The target is a putative transcriptional regulator from Terriglobus, possibly a single domain of it: MSKKKDKPEKPAATTIAEDAAAMHAISRALADPRRVEVLRMIACSESTSCMDLRTAMTMNPATLSHHMKQLETAGLIETRRDGKLVRATLRKKTWKSYLAHLKSFAA

The starting binder is a nanobody, numbered sequentially along its chain rather than by an antibody scheme: QVQLVESGGGLVQAGGSLKVSCAASGRTSNINMMAWFRQAPGKEREFVSGILRSGRTAYADSVKGRFTISRDNTKNTVSLQMDSLKPEDTAVYYCAAGYGPFLSSLREEFMDYWGQGTQVTVSS

The two are predicted to dock like this:
């Protein structure tokens, strides 16, 4: 009778504490309703330019740049230069891992 | 886009040691998770070990105490030192990388990029 033990263990107490700090960092990035709307708009398209976001949200470039940086630092979006434009995409697997982490609270 | 290239695989006698390495290239600045998975013939791919940019590590029970993962954040490389090798360790070893920040995300479904694998064969 073989017992299968080669998968990652469920989080230990120290893993939970370390993951809590990472969870808080993402949650902090999502605590601004304008920044959440920026994220939502990025998530609703395959690739979003900063110009499209500025136009849609009536947001000045410095404010948008700040929100984009906060989302990128939290690992929620990726930005890339496309010519003179900066484009953003959602990092879906990071987003899904954050949701899975929150779901584990109620499991 | 990130590319992962493994190296260091080969044939080794049971009880021996081998080191595999993985170099990440491309847009690597936000890669947080790096990990090793392995797949033996006829078996599902399984987690071996992972490491976050912070240096936090996780290991499958089957390799704890025998394998040591390390990472060079400056060169975006991860290495797996494999000691006390057993025939059961024979597999293709895959490097994987991802953006997620959680130790609990060191799972196949949360990895963003995969290498093509390197063969490790442990003879008895």
């Amino acid at each position: 009778m073989s017992k299968k033990k080669d998968k990652p263990e469920k989080p230990a107490a120290t893993t939970i504490a370390e993951d809590a700090a990472a969870m808080h960092a993402i949650s902090r990035a999502l605590a601004d309703p304008r920044r959440v709307e920026v994220l939502r708009m990025i998530a609703c398209s395959e690739s979003t330019s900063c110009m499209d976001l500025r136009t849609a949200m009536t947001m000045n470039p410095a404010t948008l740049s700040h929100h984009m940086k906060q989302l990128e630092t939290a690992g929620l979006i990726e930005t890339r230069r496309d010519g003179k434009l900066v484009r953003a995409t959602l990092r879906k697997k990071t987003w899904k891992s954050y949701l899975a982490h929150l779901k584990s609270f109620a499991a | 886009q990130v590319q992962l290239v493994e190296s260091g695989g080969g044939l080794v006698q049971a009880g021996g040691s081998l080191k595999v390495s993985c170099a990440a290239s491309g847009r690597t600045s936000n890669i947080n998770m790096m990990a090793w998975f392995r797949q033996a013939p006829g078996k599902e791919r399984e987690f071996v070990s992972g490491i976050l940019r912070s240096g936090r590590t996780a290991y499958a029970d089957s390799v704890k105490g025998r394998f040591t993962i390390s990472r060079d954040n400056t060169k975006n490389t991860v290495s797996l030192q494999m000691d006390s090798l057993k025939p059961e360790d024979t597999a293709v070893y895959y490097c994987a990388a991802g953006y997620g920040p959680f130790l609990s995300s060191l799972r196949e479904e949360f990895m963003d990029y995969w290498g093509q694998g390197t063969q490790v064969t442990v003879s008895s």

The site is mostly helical, with target residues T15 to I26 on one side and K93 to H101 on the other. The binder's CDR3 spans both, setting F102 against D19, A22, M23, I26, S97, Y98 and H101 of the target. At the edges, R56 in CDR2 forms a salt bridge with target E18, and R27 in CDR1 forms one with target E78 on a neighbouring strand.

All structures and binding effects here are computed by evaluating modelled interfaces, and none is measured. Each trial is built on and compared with the best design so far, called the reference.

The first trial makes R56->K and Y99->Q, and predicted binding is reduced. In the reference, R56 pairs with target E18 and Y99 lies against target R91. Lysine keeps the charge but not arginine's broad hydrogen-bonding head, while glutamine gives up the aromatic face. Either could matter, but the variant cannot be placed reliably.

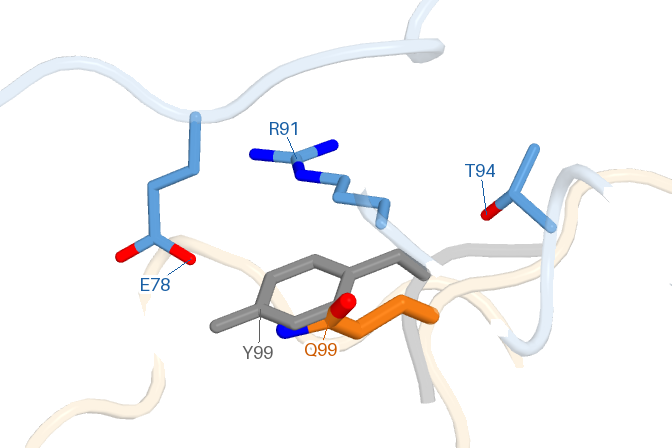
Y99->Q near target E78, R91 and T94, with the old side chain gray, the new one orange and target residues blue. The close-ups each come from a single predicted structure, whose polar contacts are dashed; the text follows the consensus of the predictions, so the two can differ.

F102->I with L103->G is predicted to be severely damaging. F102 normally sits between the two helical stretches, and L103 rests on target T15 while its backbone bonds to D19. No dependable pose emerges, but a smaller side chain beside a flexible glycine would plausibly leave this largely hydrophobic patch underfilled.

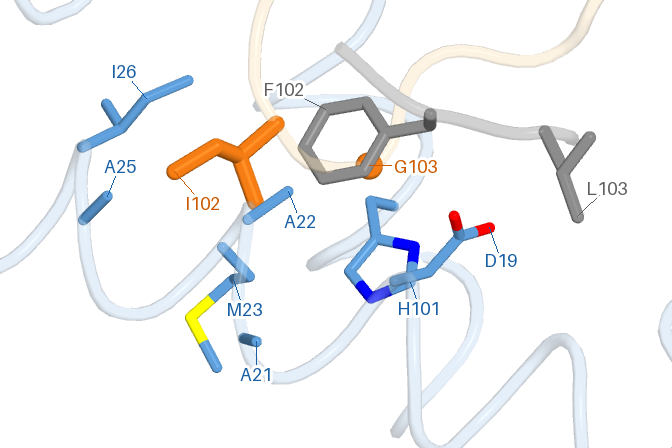
F102->I and L103->G, laid onto the reference pose, near target D19, A22, M23, I26 and H101.

With R27->L, F110->W and D112->G, predicted binding falls sharply. Leucine cannot reproduce R27's salt bridge to target E78 or its hydrogen bond to the T79 backbone. F110, which lies on target K96 and S97, grows bulkier, and position 112 loses its side chain beside target K93. The pose is uncertain, and the loss cannot be apportioned.

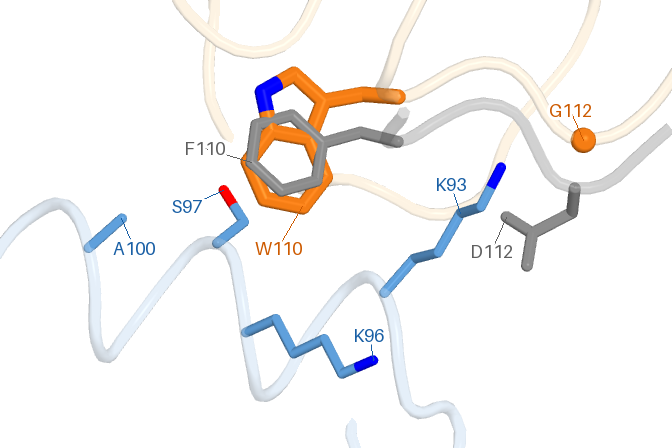
F110->W and D112->G beside target K93, K96, S97 and A100.

The combination of Y99->T, L103->I and D112->W is far inferior by the score. The original residues meet target R91, T15 and K93, respectively. The variant has no trustworthy placement, though two β-branched residues might strain CDR3, and tryptophan removes a negative charge from a basic neighbourhood.

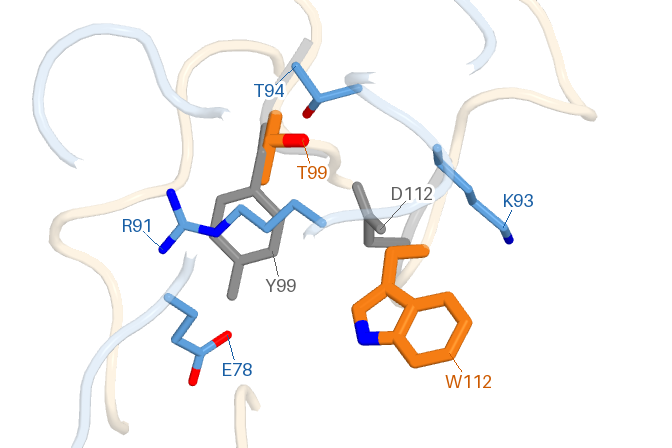
D112->W and Y99->T, overlaid on the reference pose, with target E78, R91, K93 and T94.

N30->S and M33->T improve predicted binding, and this design becomes the reference. N30 lay against target R91, which serine only grazes, and position 33 makes no steady contact either way. The gains are elsewhere: R56 bonds to the backbone of target T15, S105 bonds to target S97, and F110 reaches target A100, although S104 loses its hydrogen bonds to target D19. This suggests a small reseating of the loops.

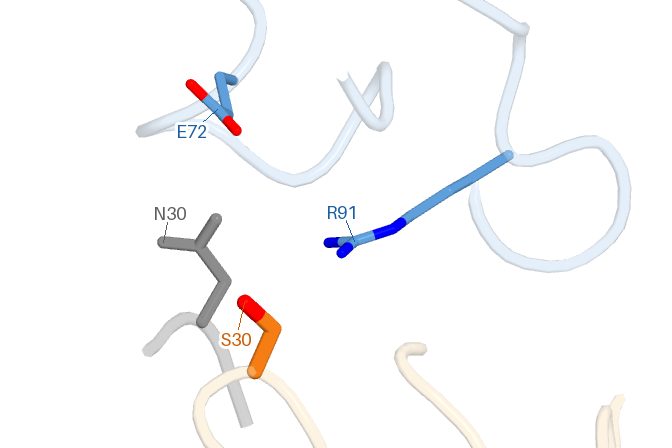
N30->S with target E72 and R91.

The pair R56->S and S105->L is predicted to be advantageous and is carried forward. R56 had reached target T15 and formed salt bridges with E18 and D19. Serine instead hydrogen-bonds to E18, and the binder's L52, S54 and L103 now gather around that glutamate too. L105 trades serine's hydrogen bond to target S97 for nonpolar contact with S97 and H101. A closer fit at both spots may outweigh the lost charge pairing.

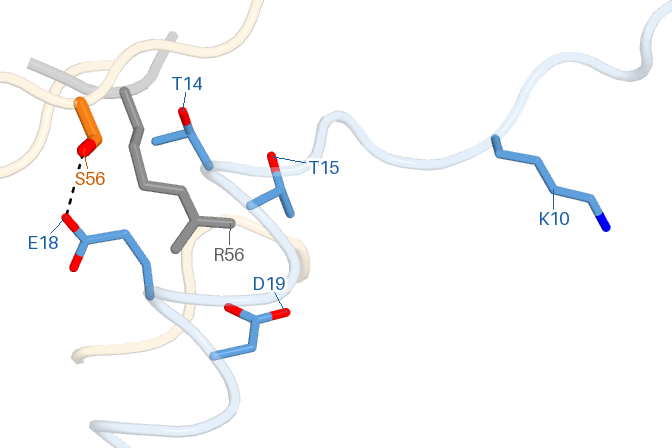
R56->S among target K10, T14, T15, E18 and D19.

Next come S56->R, L105->E and R107->K, and predicted binding is greatly reduced. Position 56 loses its short hydrogen-bond donor to target E18, and a carboxylate replaces the leucine lying on target S97 and H101. R107 had no steady contact. The pose is unresolved, but a charge at 105 seems a poor substitute for a nonpolar surface.

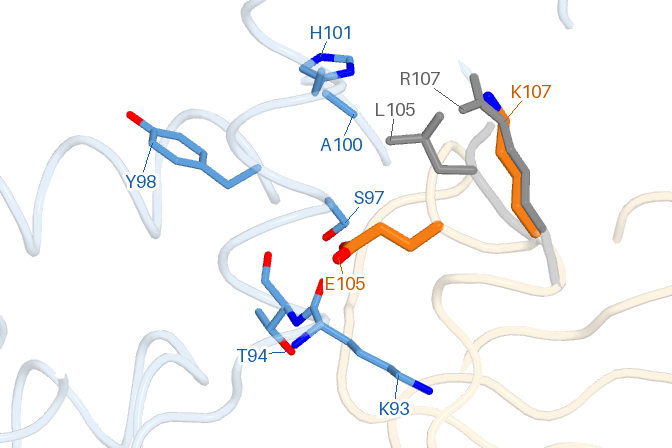
L105->E and R107->K, superimposed on the reference pose, near target K93, S97, A100 and H101.

G100->V together with P101->F scores as far inferior. G100 only brushed target T94 and S97, whereas valine rests on S97. Phenylalanine keeps proline's contact with target A22 and extends to A74 and G75. The added contacts do not explain the loss, and one possibility is that these residues distort the turn presenting F102.

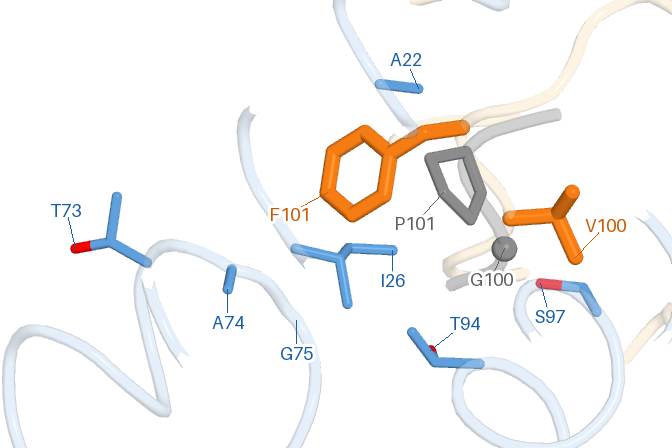
P101->F and G100->V with target A22, I26, A74, G75, T94 and S97.

Predicted binding drops steeply with S30->Y and F102->Q. S30 hardly reached target R91, while F102 was in contact with both helical stretches. No reliable pose is found. A polar amide should be a poor match for target M23, I26 and Y98, although the large tyrosine at 30 may contribute.

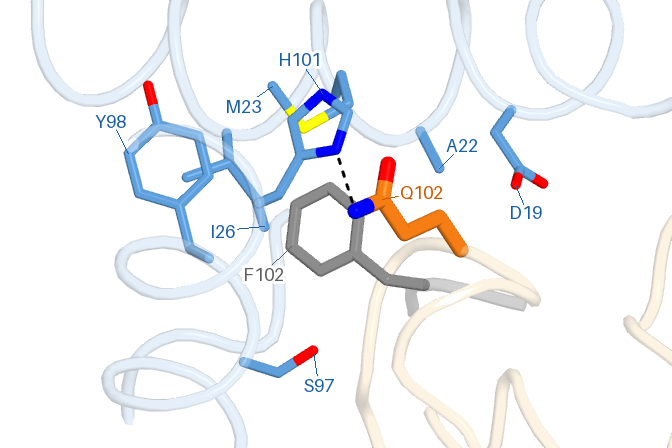
F102->Q among target D19, A22, M23, I26, S97, Y98 and H101.

S104->Y and M111->I are predicted to be highly damaging. In the current reference, the binder's S104 again bonds to target D19 through both backbone and side chain, and the M111 backbone bonds to target K93. Tyrosine cannot put its hydroxyl where serine does, and isoleucine may shift the backbone, but the modelled placement is too uncertain to confirm either.

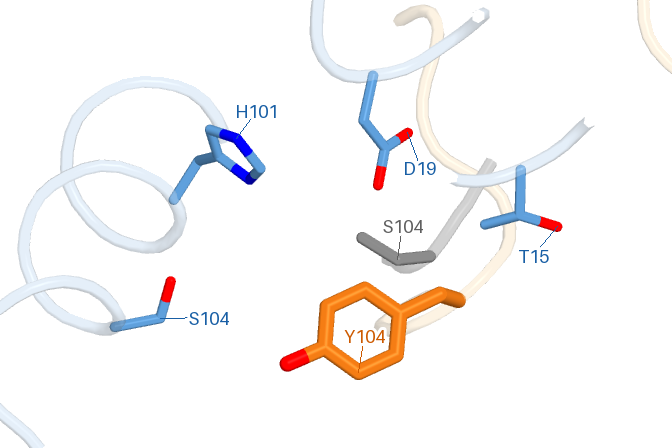
The binder's S104->Y, laid onto the reference pose, near target T15, D19, H101 and the target's own S104.

With I31->L, A58->K and G100->P, predicted binding is improved, and all three enter the reference. Positions 31 and 58 make no steady target contact before or after. Where glycine merely skimmed the surface, proline lies against target K93, T94 and S97, and it may also stiffen the turn ahead of F102. F110 loses contact with target A100. Proline is the most visible explanation, though its effect is not isolated.

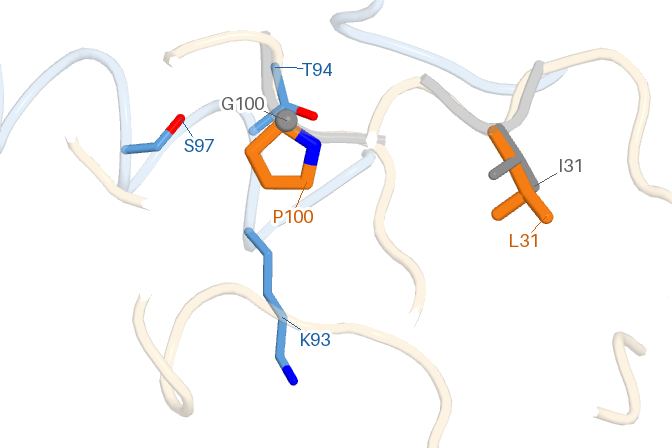
G100->P and I31->L, with target K93, T94 and S97.

Replacing three consecutive residues, P100->K, P101->T and F102->Y, greatly reduces predicted binding. The prolines had rested on target K93, T94, S97 and A22, with F102 between the helices. The variant has no convincing pose. Plausibly the turn loosens, lysine sits uneasily beside target K93, or tyrosine's hydroxyl finds no partner.

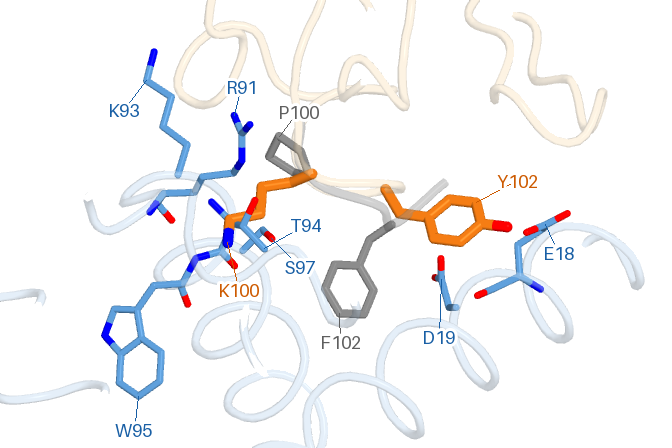
F102->Y and P100->K, overlaid on the reference pose, near target D19, K93, T94 and S97.

S30->T with S56->D is much inferior by the score. S30 has only a glancing contact with target R91, but S56 hydrogen-bonds to target E18. Aspartate would bring a negative charge up to that glutamate, so repulsion is a reasonable inference, though no firm pose supports it.

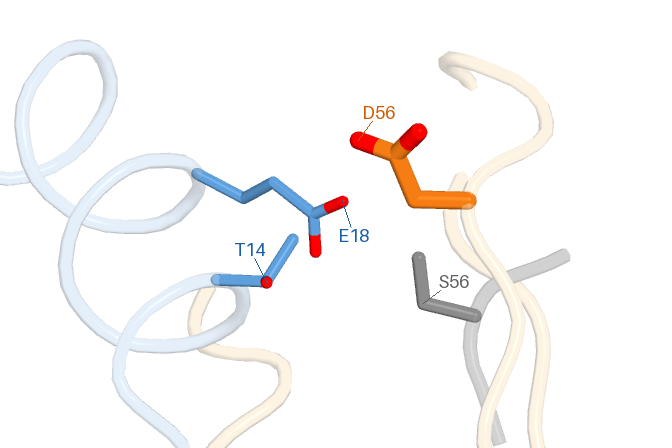
S56->D beside target T14 and E18.

P100->N, P101->G and L105->A bring a large fall in predicted binding. They remove the proline rings from target K93, T94, S97 and A22, and trim the leucine that reached S97 and H101. The placement is uncertain, but CDR3 probably loses both rigidity and nonpolar surface.

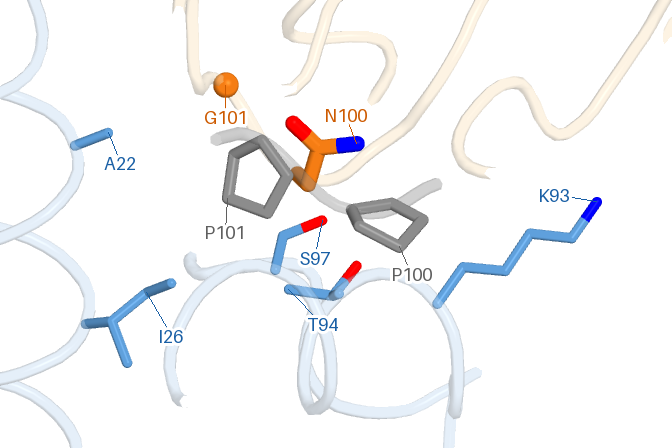
P100->N and P101->G with target A22, I26, K93, T94 and S97.

The replacements S56->Y and E109->I are predicted to be very damaging. Tyrosine lies against target T14 and E18 but loses serine's hydrogen bond, and the binder's L52, S54 and L103 all let go of E18. Position 109 remains at the fringe of target K93. The ring appears to crowd out the residues that surrounded the glutamate.

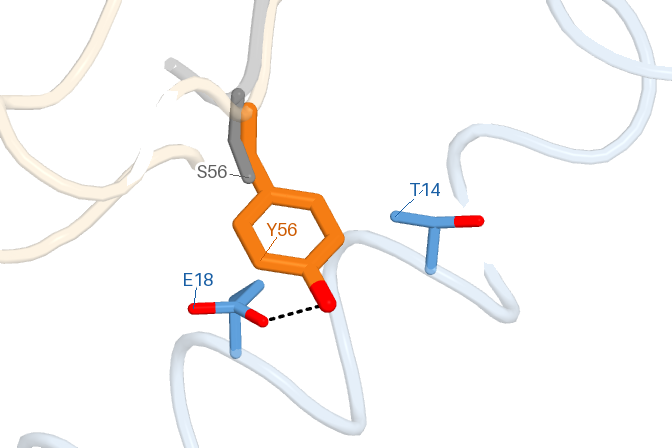
S56->Y against target T14 and E18.

For E109->D and D112->Q, predicted binding is reduced. E109 scarcely met target K93, and D109 gains a backbone hydrogen bond to it, but Q112 largely gives up the contact D112 made with the same lysine. Losing that contact and the nearby negative charge may cost more than the new bond returns.

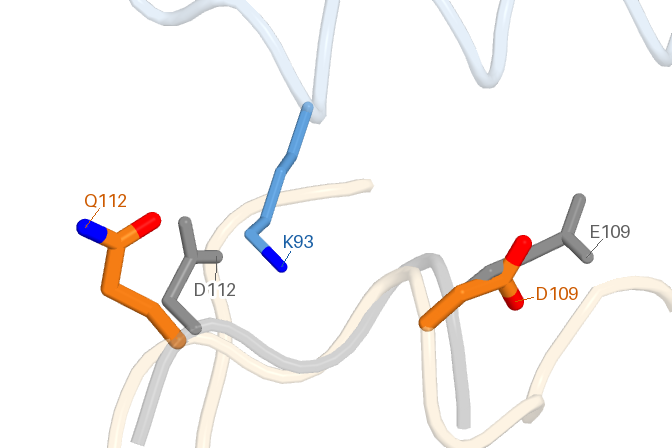
E109->D and D112->Q around target K93.

S56->R and L105->S restore the starting residues at both positions, and the result is far inferior by the score. Arginine regains its salt bridge with target E18, but serine only skims target S97, and neither it nor F102 contacts target H101. The salt bridge evidently does not make up for what is lost, in agreement with the earlier change in the opposite direction.

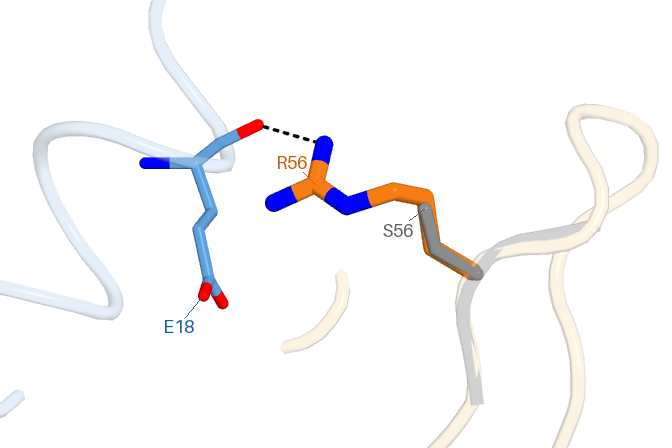
S56->R at target E18, with the earlier binder laid onto the new pose.

S54->L with S56->T lowers predicted binding. Threonine keeps the hydrogen bond to target E18 and touches T14, but L54 has no steady contact where serine had bonded to E18, and L103 also leaves the glutamate. The missing hydroxyl at 54 is a likely cause, though threonine's extra methyl may play a part.

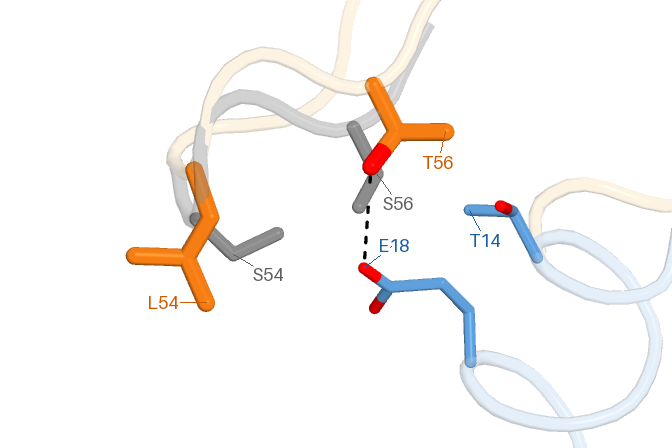
S56->T and S54->L near target T14 and E18.

The best design overall carries N30->S, I31->L, M33->T, R56->S, A58->K, G100->P and S105->L. Its predicted binding is greatly improved over the start, and its modelled interface is moderately confident. Its sequence is: QVQLVESGGGLVQAGGSLKVSCAASGRTSSLNTMAWFRQAPGKEREFVSGILRSGSTKYADSVKGRFTISRDNTKNTVSLQMDSLKPEDTAVYYCAAGYPPFLSLLREEFMDYWGQGTQVTVSS

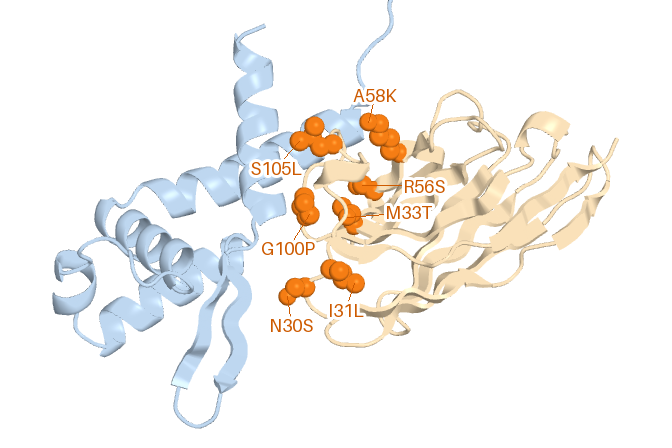
The whole final complex, with the target pale blue, the binder pale orange and side chains that differ from the start as orange spheres.

Every trial changed several residues, so the preferences at single positions are inferences. The predictions favor a CDR3 built around phenylalanine at 102, set among target A22, M23, I26 and Y98 and preceded by compact, rigid prolines at 100 and 101. They favor leucine at 103 against target T15 and E18, serine at 104 bonding to D19, and leucine at 105 against S97 and H101. Target E18 appears best served by small hydroxyl side chains at binder positions 54 and 56, with L52 alongside. At the rim, the favored design keeps R27 paired with target E78, Y99 on R91, F110 on K96 and S97, and D112 and the M111 backbone at K93.

The predictions argue against smaller or more polar residues at 102, a loosened turn before it, a short or charged side chain at 105, and an acid or bulky residue at 56. An extra contact or salt bridge is not expected to help if it comes at the expense of this close fit.